Mutations in a minibinder designed against rhombosortase

Target, rhombosortase: MTPAPWVNFLRRLGWPPWFYVAIGGAALVVQLVPAWREPLIYQRDAIGAGELWRIWTGHLVHFGWMHFIADAGLLMILGWTLGQRFRTASWLALTVQPALISAAIYWLDPQMQRYAGLSAVNLGLLLLLAVRGWQGNWRDWFWPAVVVIYVVELVYEITRGGQGGGFIAFDDPTVKVATSAHLAATAYALIAWGVGAWVERKAKSARSLRS

Starting binder: MDFKEFKQKLFIKLFKLLIKYIKKLVEKFKKKHDGDDDDDDDDDDIEELVEKIIRTLIVFFYVFRLLF

Predicted complex (target, then binder):
Amino acid sequence: MTPAPWVNFLRRLGWPPWFYVAIGGAALVVQLVPAWREPLIYQRDAIGAGELWRIWTGHLVHFGWMHFIADAGLLMILGWTLGQRFRTASWLALTVQPALISAAIYWLDPQMQRYAGLSAVNLGLLLLLAVRGWQGNWRDWFWPAVVVIYVVELVYEITRGGQGGGFIAFDDPTVKVATSAHLAATAYALIAWGVGAWVERKAKSARSLRS
Amino acid sequence: MDFKEFKQKLFIKLFKLLIKYIKKLVEKFKKKHDGDDDDDDDDDDIEELVEKIIRTLIVFFYVFRLLF
Repeated sequence: MTPAPWVNFLRRLGWPPWFYVAIGGAALVVQLVPAWREPLIYQRDAIGAGELWRIWTGHLVHFGWMHFIADAGLLMILGWTLGQRFRTASWLALTVQPALISAAIYWLDPQMQRYAGLSAVNLGLLLLLAVRGWQGNWRDWFWPAVVVIYVVELVYEITRGGQGGGFIAFDDPTVKVATSAHLAATAYALIAWGVGAWVERKAKSARSLRS
Repeated sequence: MDFKEFKQKLFIKLFKLLIKYIKKLVEKFKKKHDGDDDDDDDDDDIEELVEKIIRTLIVFFYVFRLLF
């Protein structure tokens, strides 16, 4: 007797790697404990004064539940895909990329005093997944479509000078887009993709020499 | 209707569309396998279902992110 199809579906879906669950859970705890937002959020003056944990912890802070759900939801889905297939790249993207994003904001956007959320980290993970997905199957137009939408969003943000009201946000002036964060995530994803491809070529060459 | 209320109503519509589409994917999968006890194709079909559901969720949360 074979298992029911839905049991096989759940087995194939699997679990996100523990570090995705841990980071999503940490963000949930921060969302549930409002007193922790101020000591953890990216604050430029505090970082300049030596509070360096904010380079990483700022990405765990979300001000709205809808903002948190969108970021955490996307993080979990990326864990089920990119995280299972490319664990080392995923681990680095969840540790190195947040620091790169915070550094880019600090040096390229000095007027950005406060920054929060996993949105830019998720964008870097998504772009990495998209380029790796298309690399694996050139006929799979889903990933190029994702990249096109990503580029359109980024160009729109640049042409508006980082002002609030992204192309879907209907001119909401209270929203300010951190274009520096999105550019840093883009750069990270492309570099990580290139490094990953180089490492894979070296591993393949080493295996070939052994046989 | 203010901007935040519009965004919430749009999210609810998108969430209902997500559920409807996932149900259609599952129903299509069930129909394909309803009279077939041979499981030679099951692994490929399950992989395809998983991939379609994951891609649907990526699109949903990416659009959701753009709204909020």

All structures, and all effects of mutations on binding, are computed rather than measured.

1. The pair p.Leu57Met and p.Phe61Ser leaves the binder's predicted hold on the target about as it is in the starting design, the first baseline. Both lie in helix 2. Met57 keeps the leucine's contact with target Ile77, while the small Ser61 reaches target Leu74 but no longer Gly73 or Ile77. The lost packing has no evident cost, and the baseline stands.

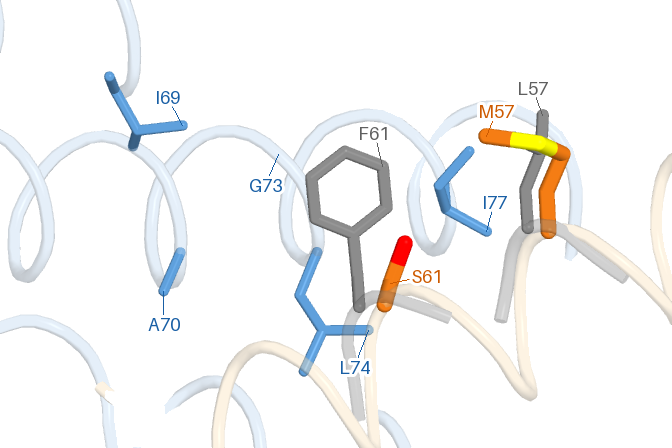
Mutations p.Leu57Met and p.Phe61Ser beside target Gly73, Leu74 and Ile77, with old side chains gray, new ones orange and target residues blue. In every panel, a dashed line is a polar contact in that particular model; the text counts only contacts that most of the models share.

2. The mutation p.Ile58Tyr is a predicted loss for binding. In helix 2, Ile58 rests against target Ile77 and Trp143. Tyrosine gives up Trp143 and adds target Leu74, Leu78, Leu126, Phe142 and Val146. Despite the wider contact, its bulk or hydroxyl probably suits this nonpolar site poorly. Ile58 stays.

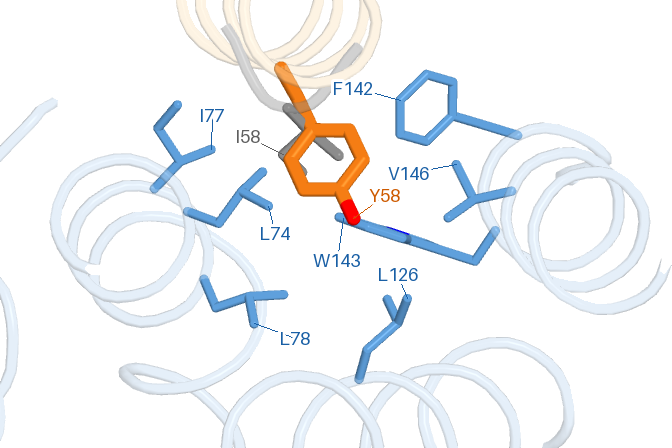
Mutation p.Ile58Tyr among target Leu74, Ile77, Phe142 and Trp143.

3. Once p.Arg65Gln is introduced, the design becomes a tighter binder in the model. Arg65, in helix 2, hydrogen-bonds to target Ser119, touches Leu123 and forms a salt bridge with Glu153. Glutamine instead hydrogen-bonds to target Asn122 and the Ser119 backbone, and lies against Leu74. A shorter, neutral amide appears to fit this polar spot better, even though binder Tyr62 also loses its hydrogen bond to target Glu153. This variant becomes the baseline.

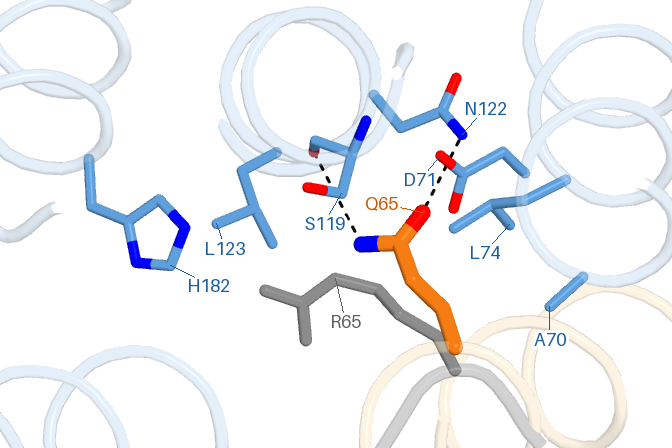
Mutation p.Arg65Gln with target Leu74, Ser119, Asn122 and Leu123.

4. Next to the baseline, the variant with p.Phe11Lys and p.Ile54Lys is predicted to bind about equally well. In helix 1, Lys11 only grazes target Met66, against which phenylalanine sits. In helix 2, residue 54 moves from target Leu13 to Trp80 and Thr81. Losses and gains may offset each other, and neither mutation is kept here.

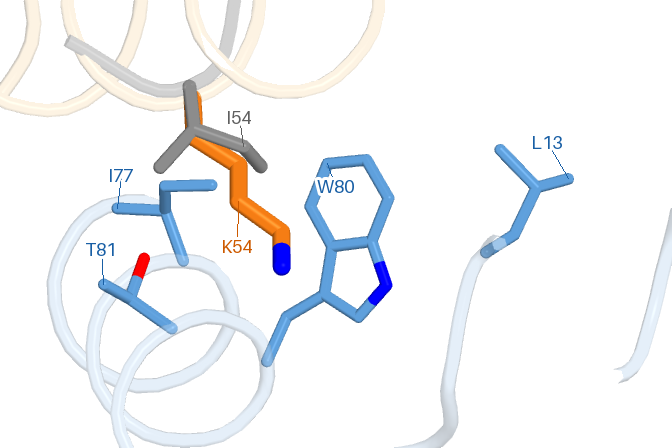
Mutation p.Ile54Lys near target Leu13, Trp80 and Thr81.

5. In the variant with p.Gln65Tyr and p.Leu66Phe, predicted recognition of the target is poorer. Tyr65 hydrogen-bonds to target Asp71 and Asn122 but lacks glutamine's bond to the Ser119 backbone. The adjacent residue 66 stays on target Glu153 and exchanges Ile168 for Ile149 and Phe167. The lost backbone bond or crowding by two rings could be responsible. The pair is dropped.

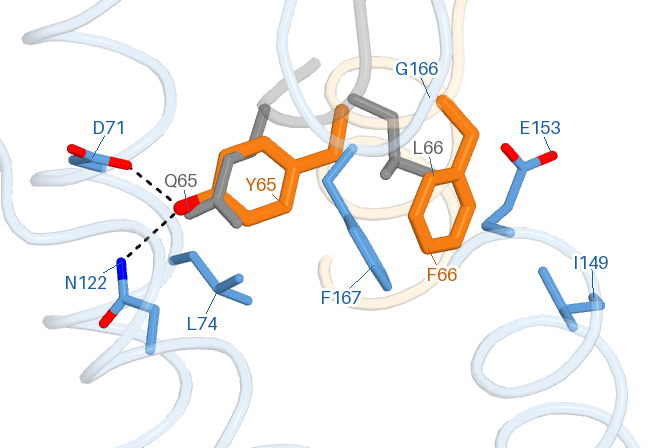
Mutations p.Gln65Tyr and p.Leu66Phe with target Asp71, Asn122, Glu153 and Phe167.

6. With p.Asp43Glu and p.Phe68Leu installed, the binder is expected to prove roughly equivalent. Early in helix 2, Glu43 keeps aspartate's charge but loses its salt bridge to target Arg12. At the binder's C terminus, Leu68 touches target Met66 as phenylalanine does. Neither that bridge nor the ring seems essential, and the baseline is unchanged.

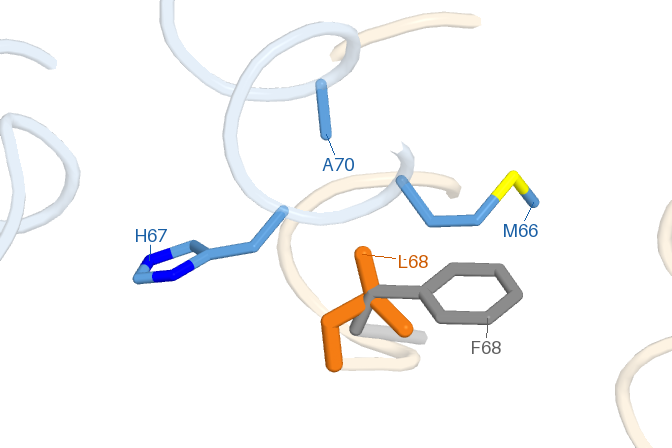
Mutation p.Phe68Leu beside target Met66, His67 and Ala70.

7. The pair p.Lys7Ala and p.Phe64Lys loosens the binder's predicted hold relative to the baseline. In helix 1, Ala7 cannot form lysine's salt bridge to target Asp172. In helix 2, Phe64 covers target Met66, Ile69 and Ala70, whereas Lys64 meets only Ala70. A charge on this nonpolar patch is plausibly costly, but the two effects cannot be separated. Both mutations are discarded.

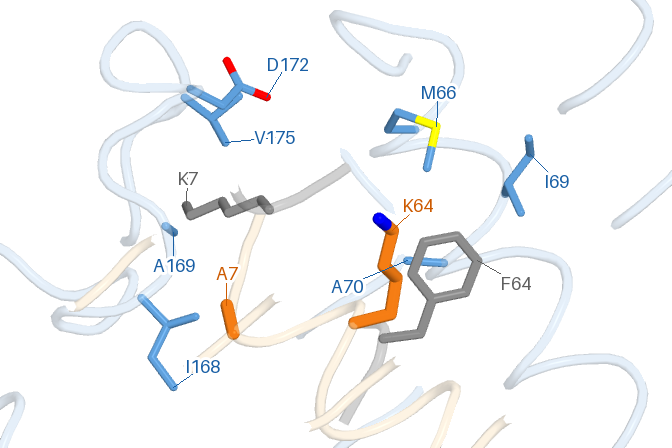
Mutations p.Lys7Ala and p.Phe64Lys with target Met66, Ile69, Ala70 and Asp172.

8. The combination of p.Lys7Arg and p.Leu10Ile, both in helix 1, is computed to be about binding-neutral. Arg7 moves the salt bridge from target Asp172 to Asp171, and Ile10 loses leucine's contact with target Phe170. This part of the interface seems to tolerate rearrangement. The baseline stands.

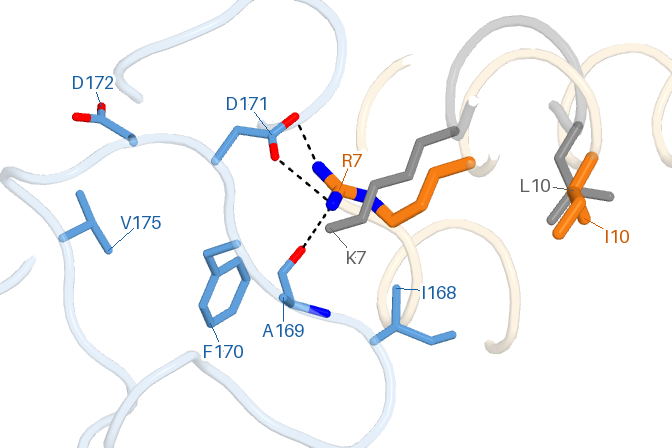
Mutations p.Lys7Arg and p.Leu10Ile near target Phe170, Asp171 and Asp172.

9. Once p.Phe3His and p.Phe68Tyr are introduced, predicted binding becomes tighter. In helix 1, His3 preserves phenylalanine's contacts with target Asp172 and Pro173 and adds a hydrogen bond to the Phe170 backbone. Binder residue 68 remains against target Met66. The new bond may help, although neither mutation is tested alone. Both enter the baseline.

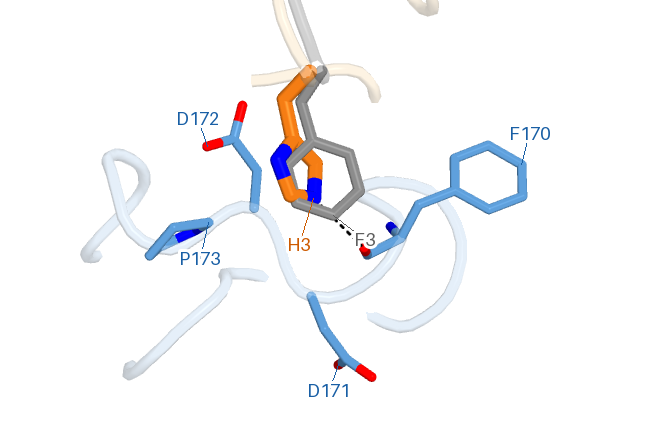
Mutation p.Phe3His beside target Phe170, Asp172 and Pro173.

10. Next to the baseline, the p.Asp36Gly variant binds about equally well in the model. The position lies in the loop between the binder's helices, where neither residue makes lasting contact with the target, which probably explains the indifference. Asp36 stays.

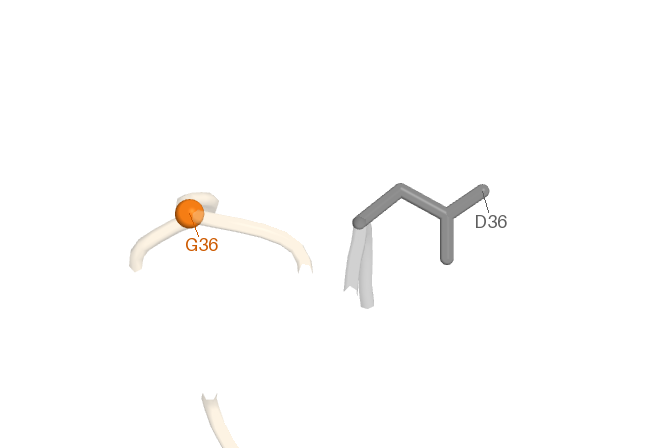
Mutation p.Asp36Gly, with the old binder overlaid on the new pose and no target residue near enough to draw.

11. In the variant with p.Lys28Leu and p.Ile54Lys, predicted recognition of the target is better. Residue 28, in helix 1, has no stable target contact before or after. Lys54 keeps isoleucine's contact with target Thr81 and also reaches Leu13, hydrogen-bonding to its backbone. Helix 1 changes partners too: His3 leaves target Phe170, Asp172 and Pro173 to hydrogen-bond with Glu153 and touch Tyr156, and binder Lys7 forms a salt bridge with that same glutamate. Since p.Ile54Lys brings no gain in its round 4 pairing, it cannot be credited alone. Both mutations are carried forward.

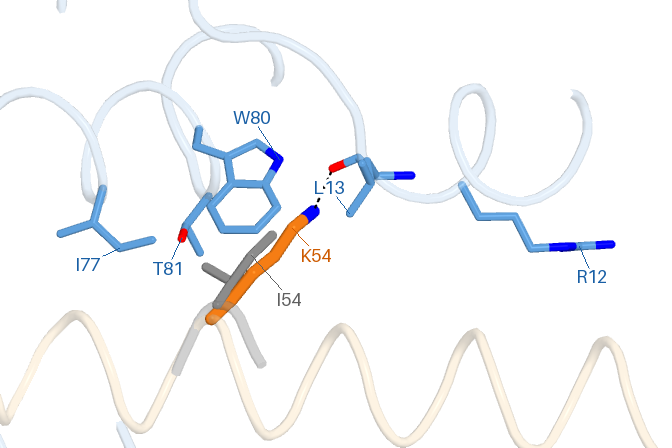
Mutation p.Ile54Lys with target Arg12, Leu13 and Thr81.

12. With p.Lys4Arg and p.His33Ile installed in helix 1, the binder is expected to be about equivalent. Neither original residue engages the target steadily. Arg4 merely brushes target Gly166, and Ile33 finds no lasting partner, so both sites appear peripheral. The baseline is retained.

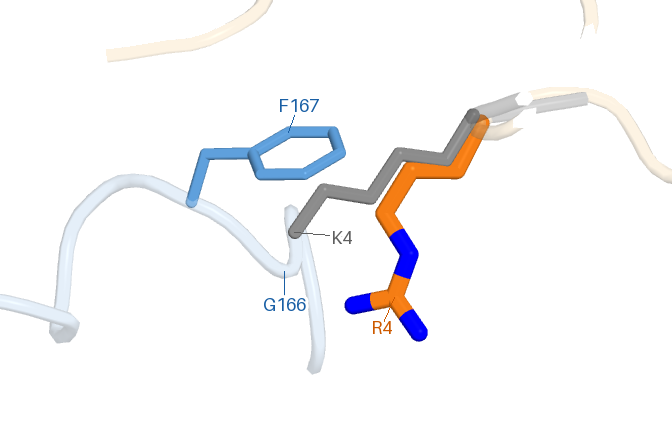
Mutation p.Lys4Arg near target Gly166 and Phe167.

13. The pair p.Ile58Thr and p.Phe61Glu leaves the predicted hold on the target looser. Ile58 sits against target Ile77, Thr81 and Trp143, whereas the smaller, polar Thr58 makes only glancing contacts. Glu61 keeps phenylalanine's contacts with target Gly73 and Leu74 and adds Ile77, but brings a carboxylate to a nonpolar surface. Either change could cause the loss, and neither is kept.

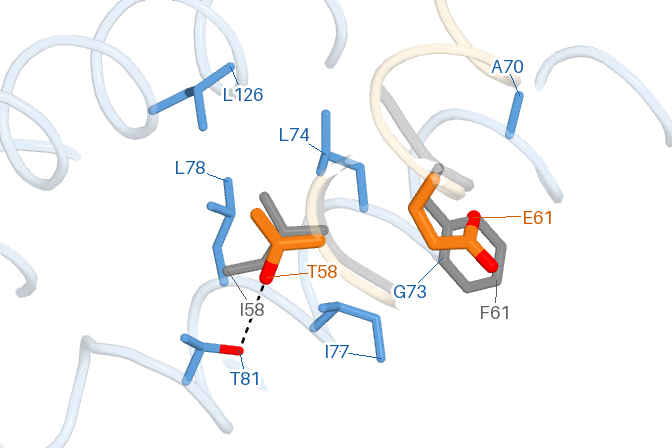
Mutations p.Ile58Thr and p.Phe61Glu among target Gly73, Leu74, Ile77 and Thr81.

14. The combination of p.Leu57Lys and p.Leu66Val is a large predicted loss for binding. Lys57 still touches target Ile77, now placing a charge beside a hydrophobic side chain. The shorter Val66 loses leucine's contact with target Glu153, and valine is also less suited to a helix. Charge burial and lost packing may both contribute. The leucines stay.

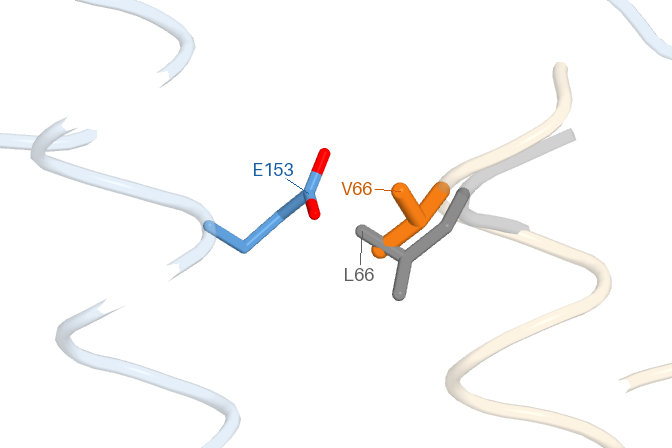
Mutation p.Leu66Val beside target Glu153.

15. Once p.His3Val and p.Phe64Met are introduced, modelled binding becomes neither appreciably tighter nor weaker. Val3 keeps the contact with target Tyr156 but loses histidine's hydrogen bond to Glu153. Met64 covers target Met66, Ile69 and Ala70 as phenylalanine does, suggesting that a nonpolar chain can stand in for the ring. The baseline is unchanged.

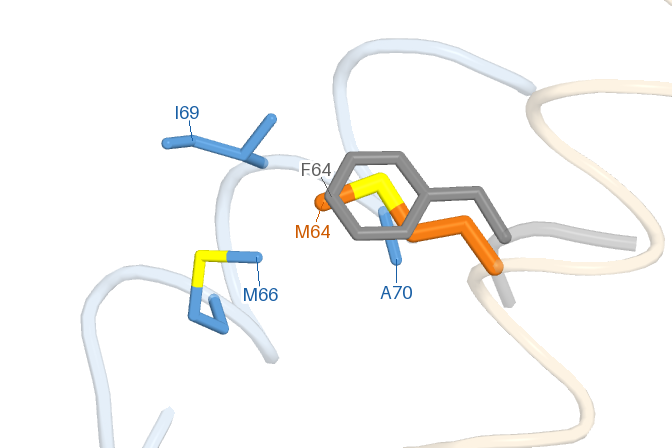
Mutation p.Phe64Met with target Met66, Ile69 and Ala70.

16. Next to the baseline, the variant with p.Glu51Lys and p.Val59Leu is predicted to bind about equally well. In helix 2, Glu51 has no steady partner and Lys51 only skims target Asp140, while Leu59 meets target Phe142 as valine does. The interface changes little, and neither mutation is adopted.

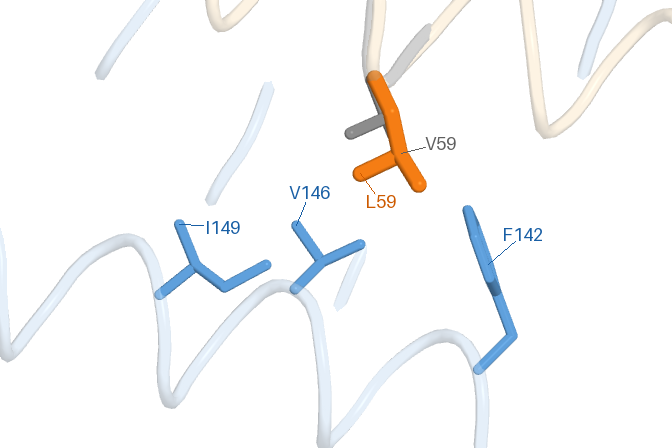
Mutation p.Val59Leu near target Phe142, Val146 and Ile149.

The best design is that of round 11, which carries p.Phe3His, p.Lys28Leu, p.Ile54Lys, p.Arg65Gln and p.Phe68Tyr. It is predicted to bind far better than the starting design, and its interface is modelled with confidence.

Final binder: MDHKEFKQKLFIKLFKLLIKYIKKLVELFKKKHDGDDDDDDDDDDIEELVEKIKRTLIVFFYVFQLLY

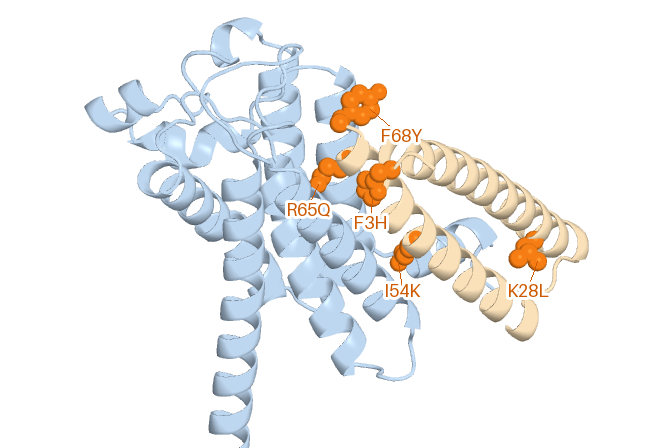
The final complex, with the target pale blue, the binder pale orange and side chains that differ from the start as orange spheres.

The predictions favor a largely nonpolar face on helix 2, with binder Leu57, Ile58, Phe61 and Phe64 along the target helix spanning Met66 to Thr81, and binder Val59 and Tyr62 against target Phe142, Leu126 and Ile149. Isoleucine is preferred at 58, whereas variants with methionine at 57 or 64, leucine at 59 or serine at 61 are tolerated. Position 65 favors glutamine, whose neutral amide bonds to target Asn122 and the Ser119 backbone.

Around this core, the predictions favor binder His3 with Tyr68, and Lys54 with Leu28, each supported only as a pair. Binder Lys7, Glu47 and Arg55 complement the charges of target Glu153, Arg12 and Asp140, respectively. The predictions disfavor tyrosine at binder position 58 and, on the evidence of paired mutations, charges at 57, 61 or 64, threonine at 58, valine at 66, alanine at 7 and adjacent aromatic rings at 65 and 66.